Designing a minibinder against an S1 RNA-binding domain

Our target is an S1 RNA-binding domain-containing transcription accessory protein from Lactobacillales, possibly just one domain of it. The binder is a helical protein of 81 residues.

Target sequence: MNIGFETLKDIINALIQPGRDMRDSMSGPLLRKDVLSMEDLQAGMEIKGTVRNVLDFGAFVDIGVKQDGLVHISKLSPKFVKKPNDIVSVGEIVTVWIEQVDLQKGRISLTMIDPGESK

Starting binder: PITEDDIIDLAWLLQNAASHGDFSEKTVREVEALISRYTDNGYPELKKFLGSDPEEYFRSMAKNVTAVLNSIYKEFKKLNQ

Backbone model:
Amino acid sequence: MNIGFETLKDIINALIQPGRDMRDSMSGPLLRKDVLSMEDLQAGMEIKGTVRNVLDFGAFVDIGVKQDGLVHISKLSPKFVKKPNDIVSVGEIVTVWIEQVDLQKGRISLTMIDPGESK
Amino acid sequence: PITEDDIIDLAWLLQNAASHGDFSEKTVREVEALISRYTDNGYPELKKFLGSDPEEYFRSMAKNVTAVLNSIYKEFKKLNQ
């Protein structure tokens, strides 16, 4: 019985990602729907996303594509933000707008400041 | 010299590994190269993220992505003063 390199890599990845969520009762087929691609994103689009990580310089938000987007700390609120965790928390659903998409790097810049309000 | 864009690039690499399982050899080497550059440019505390097994330490960094990125960003700000 041979465990190929690809199979071993998958087992190791599963062990490193303890990421099953005990509250993820709706996982599976329902979560595969509405996957946007990077090429579908345009600056100014309004999207609901889930905050996945909160850092000292911003927050990563899962907007339904293969890459999380980054909301820089300067884009969390039009007012000065001292700590991003004062504005957002992991697991929170937030409204964001696409600021820039870099298809070469596969990077997505987001803002939580409504572009219709900021001039 | 290390830029804020370099930190942000590292942030995407680690965040994608943590969120989406991207542990490709290319990604591991990119992270290793960035960390080595930081270490060589006066960030000696970052040496703990460079090991004899780059894949192992990258996976460890992805497990602790928040702490790693905040620590690197803090060191970057110290040099940018």
């Amino acid at each position: 019985m041979n465990i190929g390199f690809e199979t071993l890599k998958d087992i190791i990845n599963a062990l490193i990602q303890p990421g099953r969520d005990m509250r993820d009762s709706m996982s599976g087929p329902l979560l595969r729907k509405d996957v946007l691609s990077m090429e579908d994103l345009q600056a100014g689009m309004e999207i609901k996303g889930t905050v996945r990580n909160v850092l000292d310089f911003g927050a990563f938000v899962d907007i339904g594509v293969k890459q999380d987007g980054l909301v820089h700390i300067s884009k969390l609120s039009p007012k000065f933000v001292k700590k991003p965790n004062d504005i957002v928390s992991v697991g929170e659903i937030v409204t964001v707008w696409i600021e820039q998409v870099d298809l070469q790097k596969g990077r997505i810049s987001l803002t939580m400041i409504d572009p219709g309000e900021s001039k | 010299p290390i830029t804020e864009d370099d930190i942000i690039d590292l942030a995407w690499l680690l965040q994608n590994a943590a969120s989406h399982g991207d542990f490709s050899e290319k990604t591991v080497r990119e992270v290793e190269a960035l960390i080595s550059r930081y270490t060589d440019n006066g960030y000696p505390e970052l040496k703990k993220f460079l090991g004899s097994d780059p894949e192992e330490y990258f996976r460890s960094m992805a497990k602790n992505v928040t702490a790693v990125l905040n620590s690197i960003y803090k060191e970057f700000k110290k040099l940018n003063q």

The site spans several strands and loops. It offers a hydrophobic patch at Leu55, Phe57, Phe60 and Leu70, a polar stretch that includes Asn53, Asp62, Gln67 and Asp68, and a basic edge at Lys105 and Arg107. The starting binder meets it with its first and fourth helices.

All structures and effects on binding here are computed predictions, not measurements. Each variant is compared with the parent sequence, meaning the best design so far, and its replacements carry forward only if it improves on it.

Is the binder improved by L13E/G21Y? It appears not; predicted binding worsens. Neither binder Leu13, in the first helix, nor Gly21, in a loop, steadily touches the target, yet the variant finds no reliable binding pose. The contacts do not explain this, though a new charge or the loss of a flexible glycine could disturb the fold.

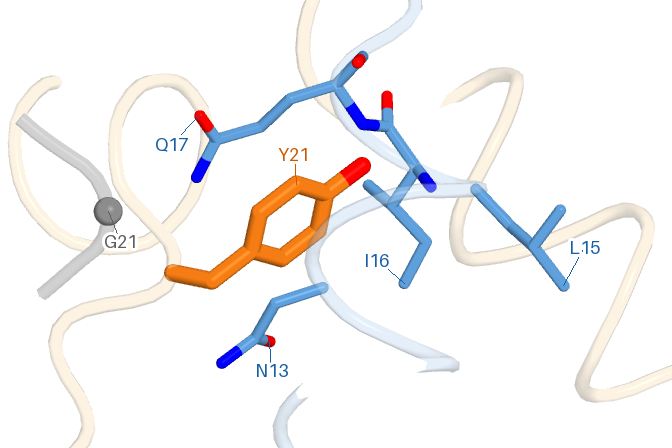
G21Y overlaid on the parent's pose near target Asn13, Leu15, Ile16 and Gln17, with the old side chain gray, the new one orange and target residues blue. Throughout, dashed lines are the polar contacts of just the one model drawn; a bond that most other predictions lack is treated as absent in the text.

What is the expected effect of E4R/A17S? It is expected to diminish binding. In the first helix, binder Glu4 hydrogen bonds to target His72, while Ala17 has no steady partner. The variant cannot be placed with confidence. Arginine's side chain cannot accept a hydrogen bond as glutamate's can, which may be the trouble.

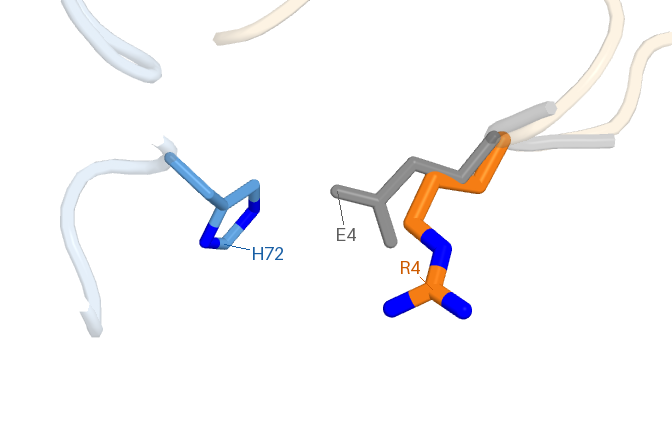
E4R overlaid on the parent's pose beside target His72.

Should we expect E4H/A11S/F23D to boost binding? No, expect a steep decline, with no dependable pose. Binder Glu4 is replaced again, and Ala11, which rests against target Phe57 and Phe60, gains a hydroxyl that may suit those rings poorly. Binder Phe23, in a loop, has no steady target contact, but making it acidic could unsettle the fold.

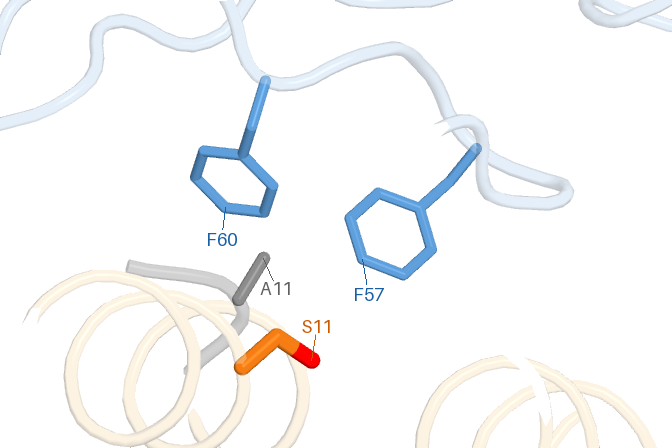
A11S with target Phe57 and Phe60.

Is A11M/A17I a gain, a loss or neutral? A predicted loss, and the binder's placement becomes uncertain. Methionine is hydrophobic like target Phe57 and Phe60, but it may be too long for the space that binder Ala11 fills. The branched isoleucine at binder position 17 could also contribute.

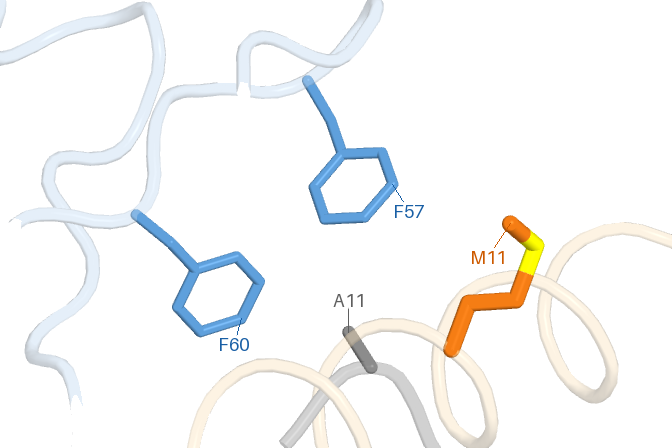
A11M overlaid on the parent's pose by target Phe57 and Phe60.

Does L13M/L69F undermine what the parent sequence does well? Yes, in the prediction it does. Binder Leu69, in the fourth helix, nestles against target Leu55 and Phe57, while Leu13 has no steady target contact. No convincing pose emerges, perhaps because a rigid ring fits where the leucine sat less comfortably.

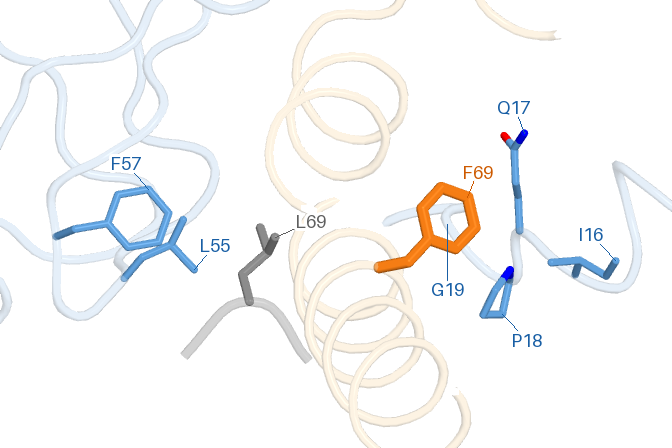
L69F overlaid on the parent's pose near target Leu55, Phe57 and Pro18.

Is it correct to say that T39L/V65R outperforms the parent sequence? Correct; it is predicted to bind better, and both replacements stay. Binder position 39, in the second helix, remains out of steady contact. In the fourth helix, Val65 only grazes target Asn53, and Arg65 grazes Arg52 as well. Such faint contacts leave the gain unexplained.

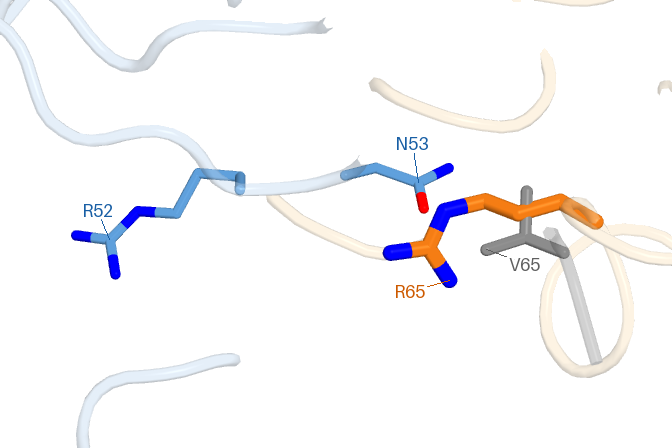
V65R near target Arg52 and Asn53.

Is the binder improved by S19R/S60R? It appears so in the model, and we keep both. Binder Ser19, in the first helix, hydrogen bonds to target Asp68. Arg19 reaches further, forming salt bridges with Asp62 and Asp68, hydrogen bonding to the backbone of Val65 and Lys66, and lying along that loop. A long, positive side chain seems well matched to this acidic spot. The credit may be shared, though: binder Arg60, in the fourth helix, adds a hydrogen bond to the backbone of target Leu15, and binder Arg65 now pairs with target Asp24.

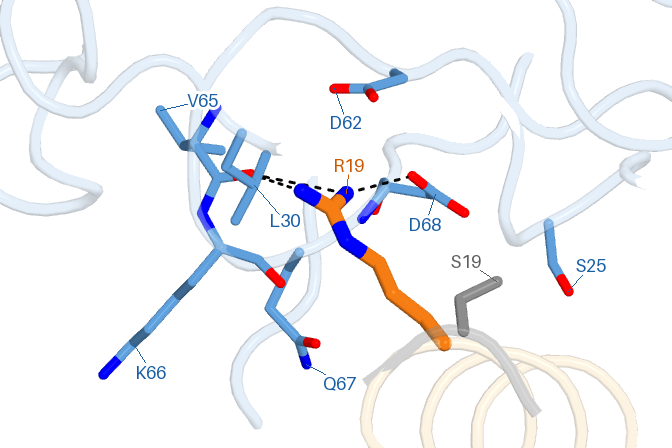
S19R, with the old binder overlaid on the new pose, near target Asp62, Val65, Lys66 and Asp68.

What should R19Q/V68W do to binding? It is expected to diminish it. Binder Gln19 gives up the salt bridges and backbone bonds and merely brushes target Arg52 and Asp68. In the fourth helix, Val68 touches target Ile11 and Leu15, whereas Trp68 keeps only Ile11. New contacts from binder Asn16, His20 and Asn64 apparently do not compensate.

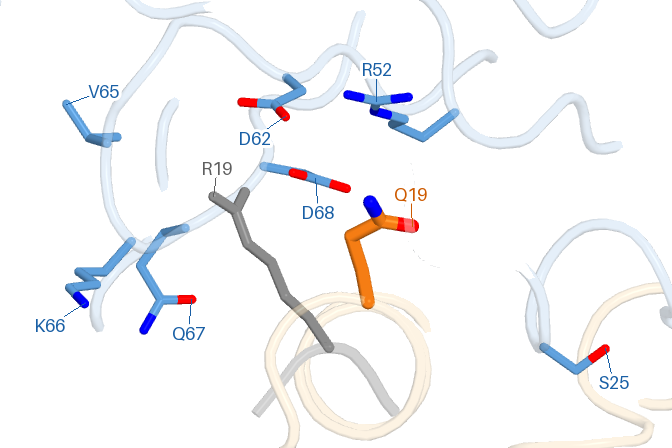
R19Q near target Arg52, Asp62 and Asp68.

Should we expect a boost from I7T/L46F/F49D? No, a large decline is predicted. Binder Ile7 leans on target Phe57, while Leu46 and Phe49, in the third helix, meet target Ile11, Ile12 and Ile16. All these contacts vanish and the pose shifts. Threonine and aspartate are plausibly too polar for such partners, and phenylalanine may not fit at position 46.

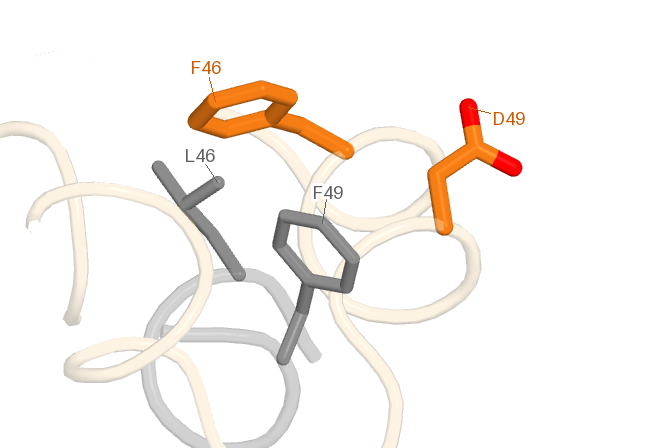
F49D and L46F, with the old binder overlaid on the new pose and no target residue close enough to draw.

Would you call H20Y/N41H a gain, a loss or neutral? Neutral, by prediction, so the parent sequence stays. Binder His20 bonds to the backbone of target Lys66. Tyr20 bonds instead to the Val65 backbone and to Asp68, and covers more of the loop. But binder Arg19 loses its own backbone bonds and approaches the like-charged target Arg52, so the changes may cancel. Binder position 41 makes no steady contact either way.

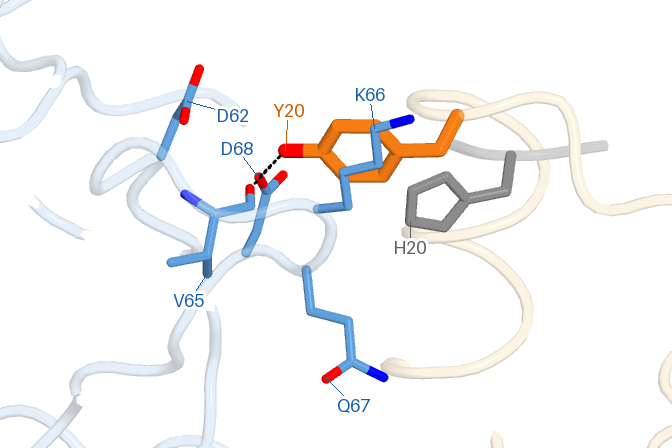
H20Y beside target Val65, Lys66, Gln67 and Asp68.

Does W12L/R19L/L46D undermine the parent sequence? Yes, severely in the prediction, leaving no trustworthy pose. Binder Trp12 spreads over target Phe60, Leu70, Arg107 and their neighbours, a surface leucine probably cannot cover. Leu19 cannot bond to the target's aspartates, and Asp46 puts a charge where leucine met target Ile11. Any of these could be responsible.

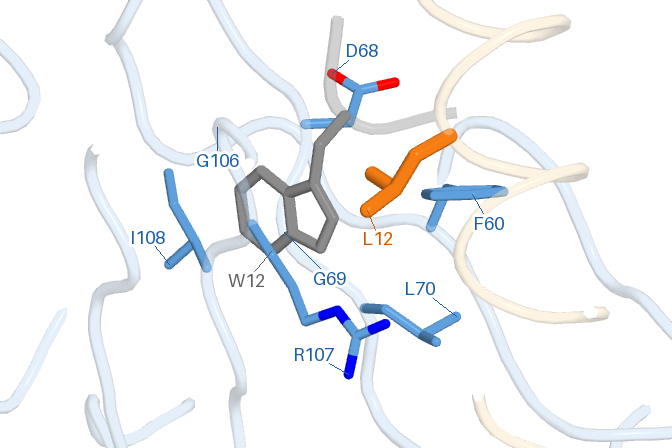
W12L among target Phe60, Leu70, Arg107 and Ile108.

Is it correct that I2V/A18G/Y73L outperforms the parent sequence? Incorrect; it is predicted to fall far short, without a settled pose. Binder Tyr73, in the fourth helix, lies against target Asp56 and Phe57, and leucine lacks its broad ring. Binder Ile2, which touches target Met1, is also shortened, and glycine at position 18 may loosen the first helix.

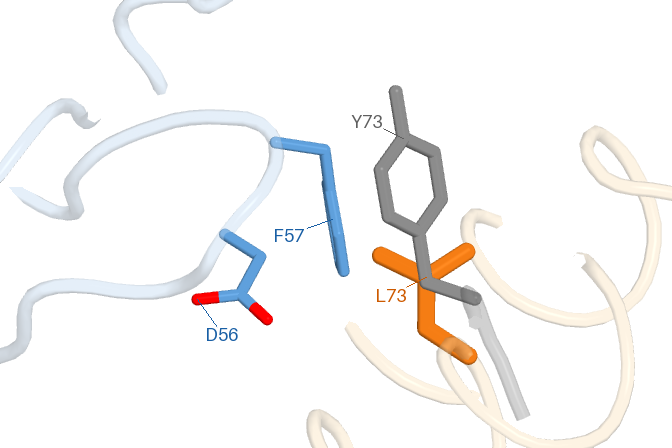
Y73L overlaid on the parent's pose by target Asp56 and Phe57.

Is the binder improved by W12F/N16R? It appears so computationally, and both carry forward. Binder Phe12 keeps most of tryptophan's contacts, exchanging target Asp68 for Gln67. Where binder Asn16 now only skims Gln67, Arg16 lies against it and forms a hydrogen bond. Binder Asp5 also gains salt bridges to target Lys105 and Arg107, although Arg19 loses its backbone bonds. The smaller ring may let the helix settle closer to the basic edge, but we cannot separate the two replacements.

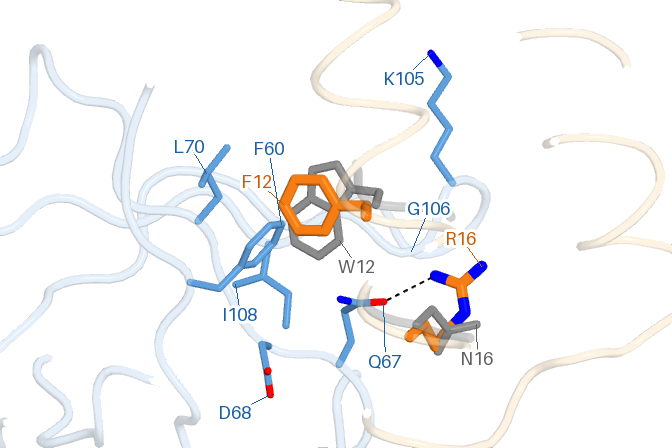
W12F and N16R near target Phe60, Gln67, Leu70 and Lys105.

What effect do we expect from E45I/N64Q/L79R? It is expected to enhance binding, and it becomes the parent sequence. Binder Glu45, in the third helix, touches target Leu8; in the fourth, Asn64 touches Ala14 and Leu15, and Leu79 touches Ile3. None of the new residues makes steady contact. The pose shifts, and binder Phe49 leaves target Ile12 and Ile16. Lost contacts do not explain a gain, but they suggest that the target's N-terminal segment is a dispensable partner.

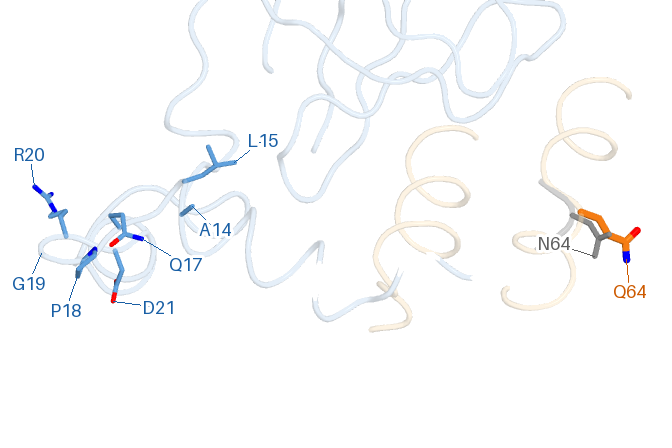
N64Q near target Ala14, Leu15 and Gln17.

Should we expect I8V/F12I/R16K to boost binding? No, expect a sharp drop. Binder Val8 keeps isoleucine's contacts with target Leu70 and Arg107 and adds Phe57. Ile12, however, loses Gln67 and Leu70, Lys16 hardly reaches Gln67, and the pose moves. Each replacement looks conservative, yet together they probably leave too little side chain to fill the site.

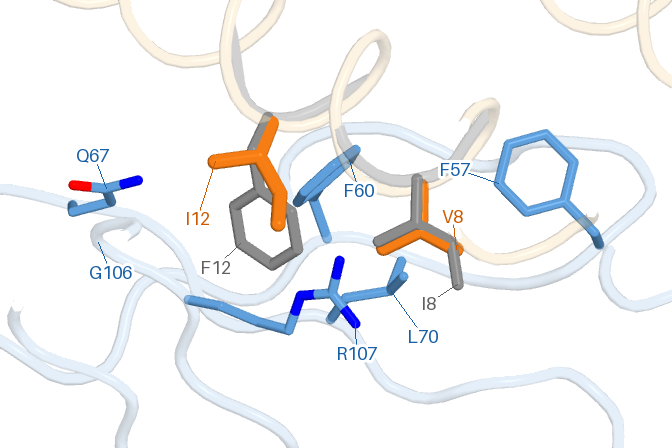
F12I and I8V, with the old binder overlaid on the new pose, near target Phe60, Leu70 and Arg107.

Is I7M/F12W/Q15W a gain, a loss or neutral? A large predicted loss. Binder Met7 scarcely touches target Phe57, which isoleucine sat against. Gln15 hydrogen bonds to target Asn53 and Asp68, but Trp15 keeps only the Asp68 bond. Trp12 trades Gln67 for Asp68 and Gly69, and as the pose shifts, binder Asp5 and Ile8 lose contacts with target Arg107. Tryptophan served at position 12 earlier, so a second one next to it may be crowding the helix.

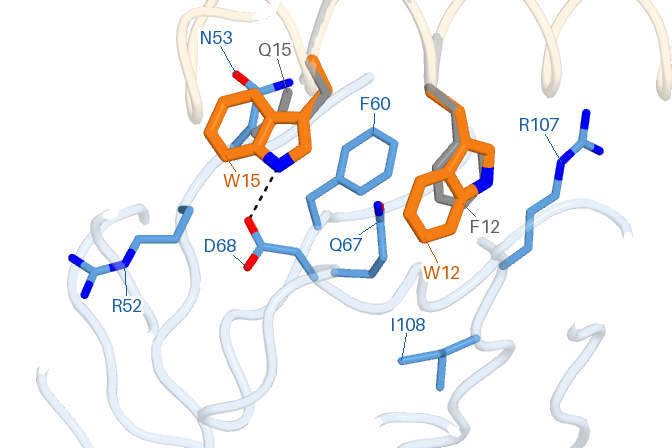
F12W and Q15W, with the old binder overlaid on the new pose, near target Asn53, Phe60, Asp68 and Arg107.

Does F12G/Q15L/Y73H undermine the parent sequence? Yes, the predicted damage is large, and no reliable pose remains. Glycine removes the binder's ring from target Phe60 and Leu70. Leu15 cannot hydrogen bond to target Asn53 or Asp68, and His73 offers target Phe57 a smaller, more polar ring. All three are plausible causes.

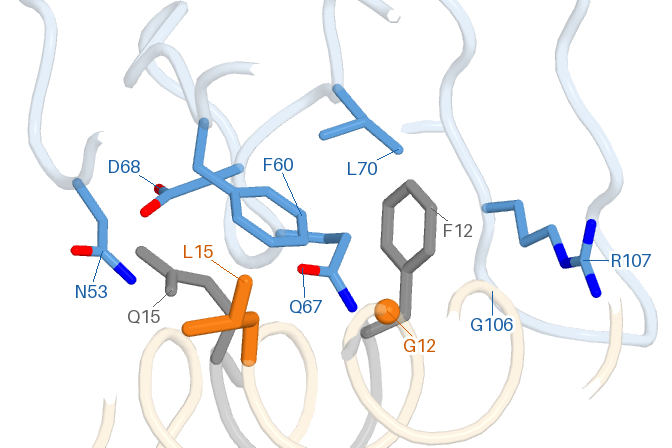
F12G and Q15L overlaid on the parent's pose near target Asn53, Phe60, Asp68 and Leu70.

Is it correct that A11G/R19N/Y73W outperforms the parent sequence? Incorrect; predicted performance is on par, and it is not kept. Binder Gly11 loses target Phe57 and only just meets Phe60, while Trp73 preserves tyrosine's contacts. Asn19 replaces the salt bridges to target Asp62 and Asp68 with hydrogen bonds and puts no positive charge beside Arg52. Engaging both aspartates, which Gln19 did not manage, may therefore matter more than charge itself.

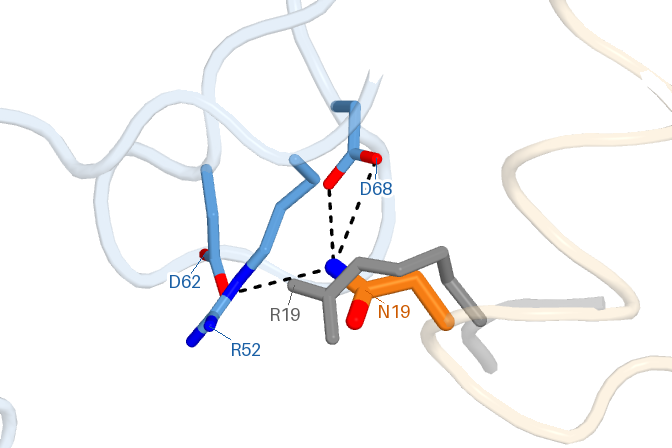
R19N with target Arg52, Asp62 and Asp68.

Is the binder improved by E4K/N70R? It appears not; predicted binding worsens greatly. Binder Lys4 loses the bond to target His72, and Arg70, in the fourth helix, loses asparagine's bond to the backbone of target Asp56. The pose shifts, and binder Thr66 leaves target Asn53 and Leu55. A nearby aspartate evidently does not guarantee an arginine a salt bridge.

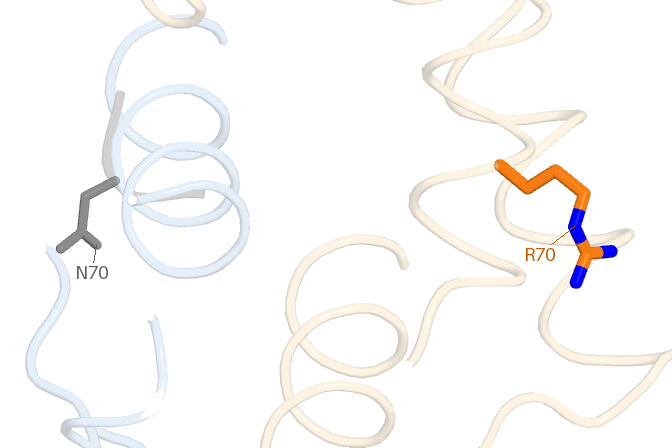
N70R, with the old binder overlaid on the new pose and no target residue close enough to draw.

The best design overall carries W12F/N16R/S19R/T39L/E45I/S60R/N64Q/V65R/L79R. It is predicted to bind far better than the start, with a confidently modelled interface.

Final binder: PITEDDIIDLAFLLQRAARHGDFSEKTVREVEALISRYLDNGYPILKKFLGSDPEEYFRRMAKQRTAVLNSIYKEFKKRNQ

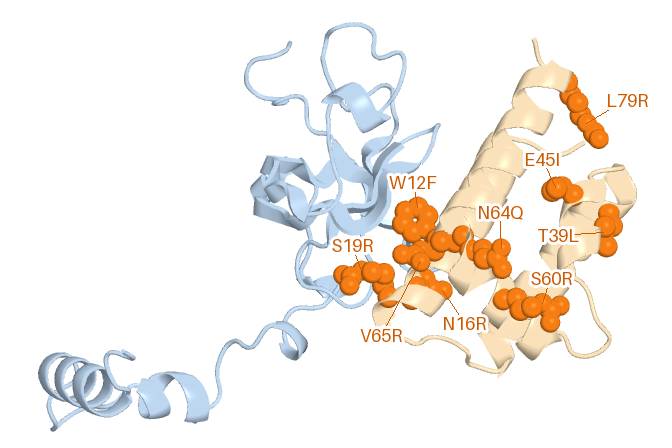
The whole final complex, with the target pale blue, the binder pale orange and side chains that differ from the start as orange spheres.

So what does this target want? Since the replacements always come in groups, each lesson is an inference. The predictions favor a first helix with an aromatic ring at binder position 12, over target Phe60 and Leu70, supported by Ile7, Ile8 and a small residue at 11. Around these they favor matched polar partners: binder Glu4 for target His72, Asp5 and Asp9 for Lys105 and Arg107, Gln15 for Asn53 and Asp68, Arg16 for Gln67, and His20 or tyrosine for the same loop. Binder position 19 does best when it engages both target Asp62 and Asp68, as arginine and asparagine do.

In the fourth helix, the predictions favor binder Thr66 and Asn70 for hydrogen bonds to target Asn53 and the Asp56 backbone, Leu69 against Leu55 and Phe57, and a large aromatic at 73. They disfavor losing the ring at binder position 12, basic residues at 4, extra bulk at 11, 15 or 69, and giving up the hydrogen bonds at 15, 19 and 70.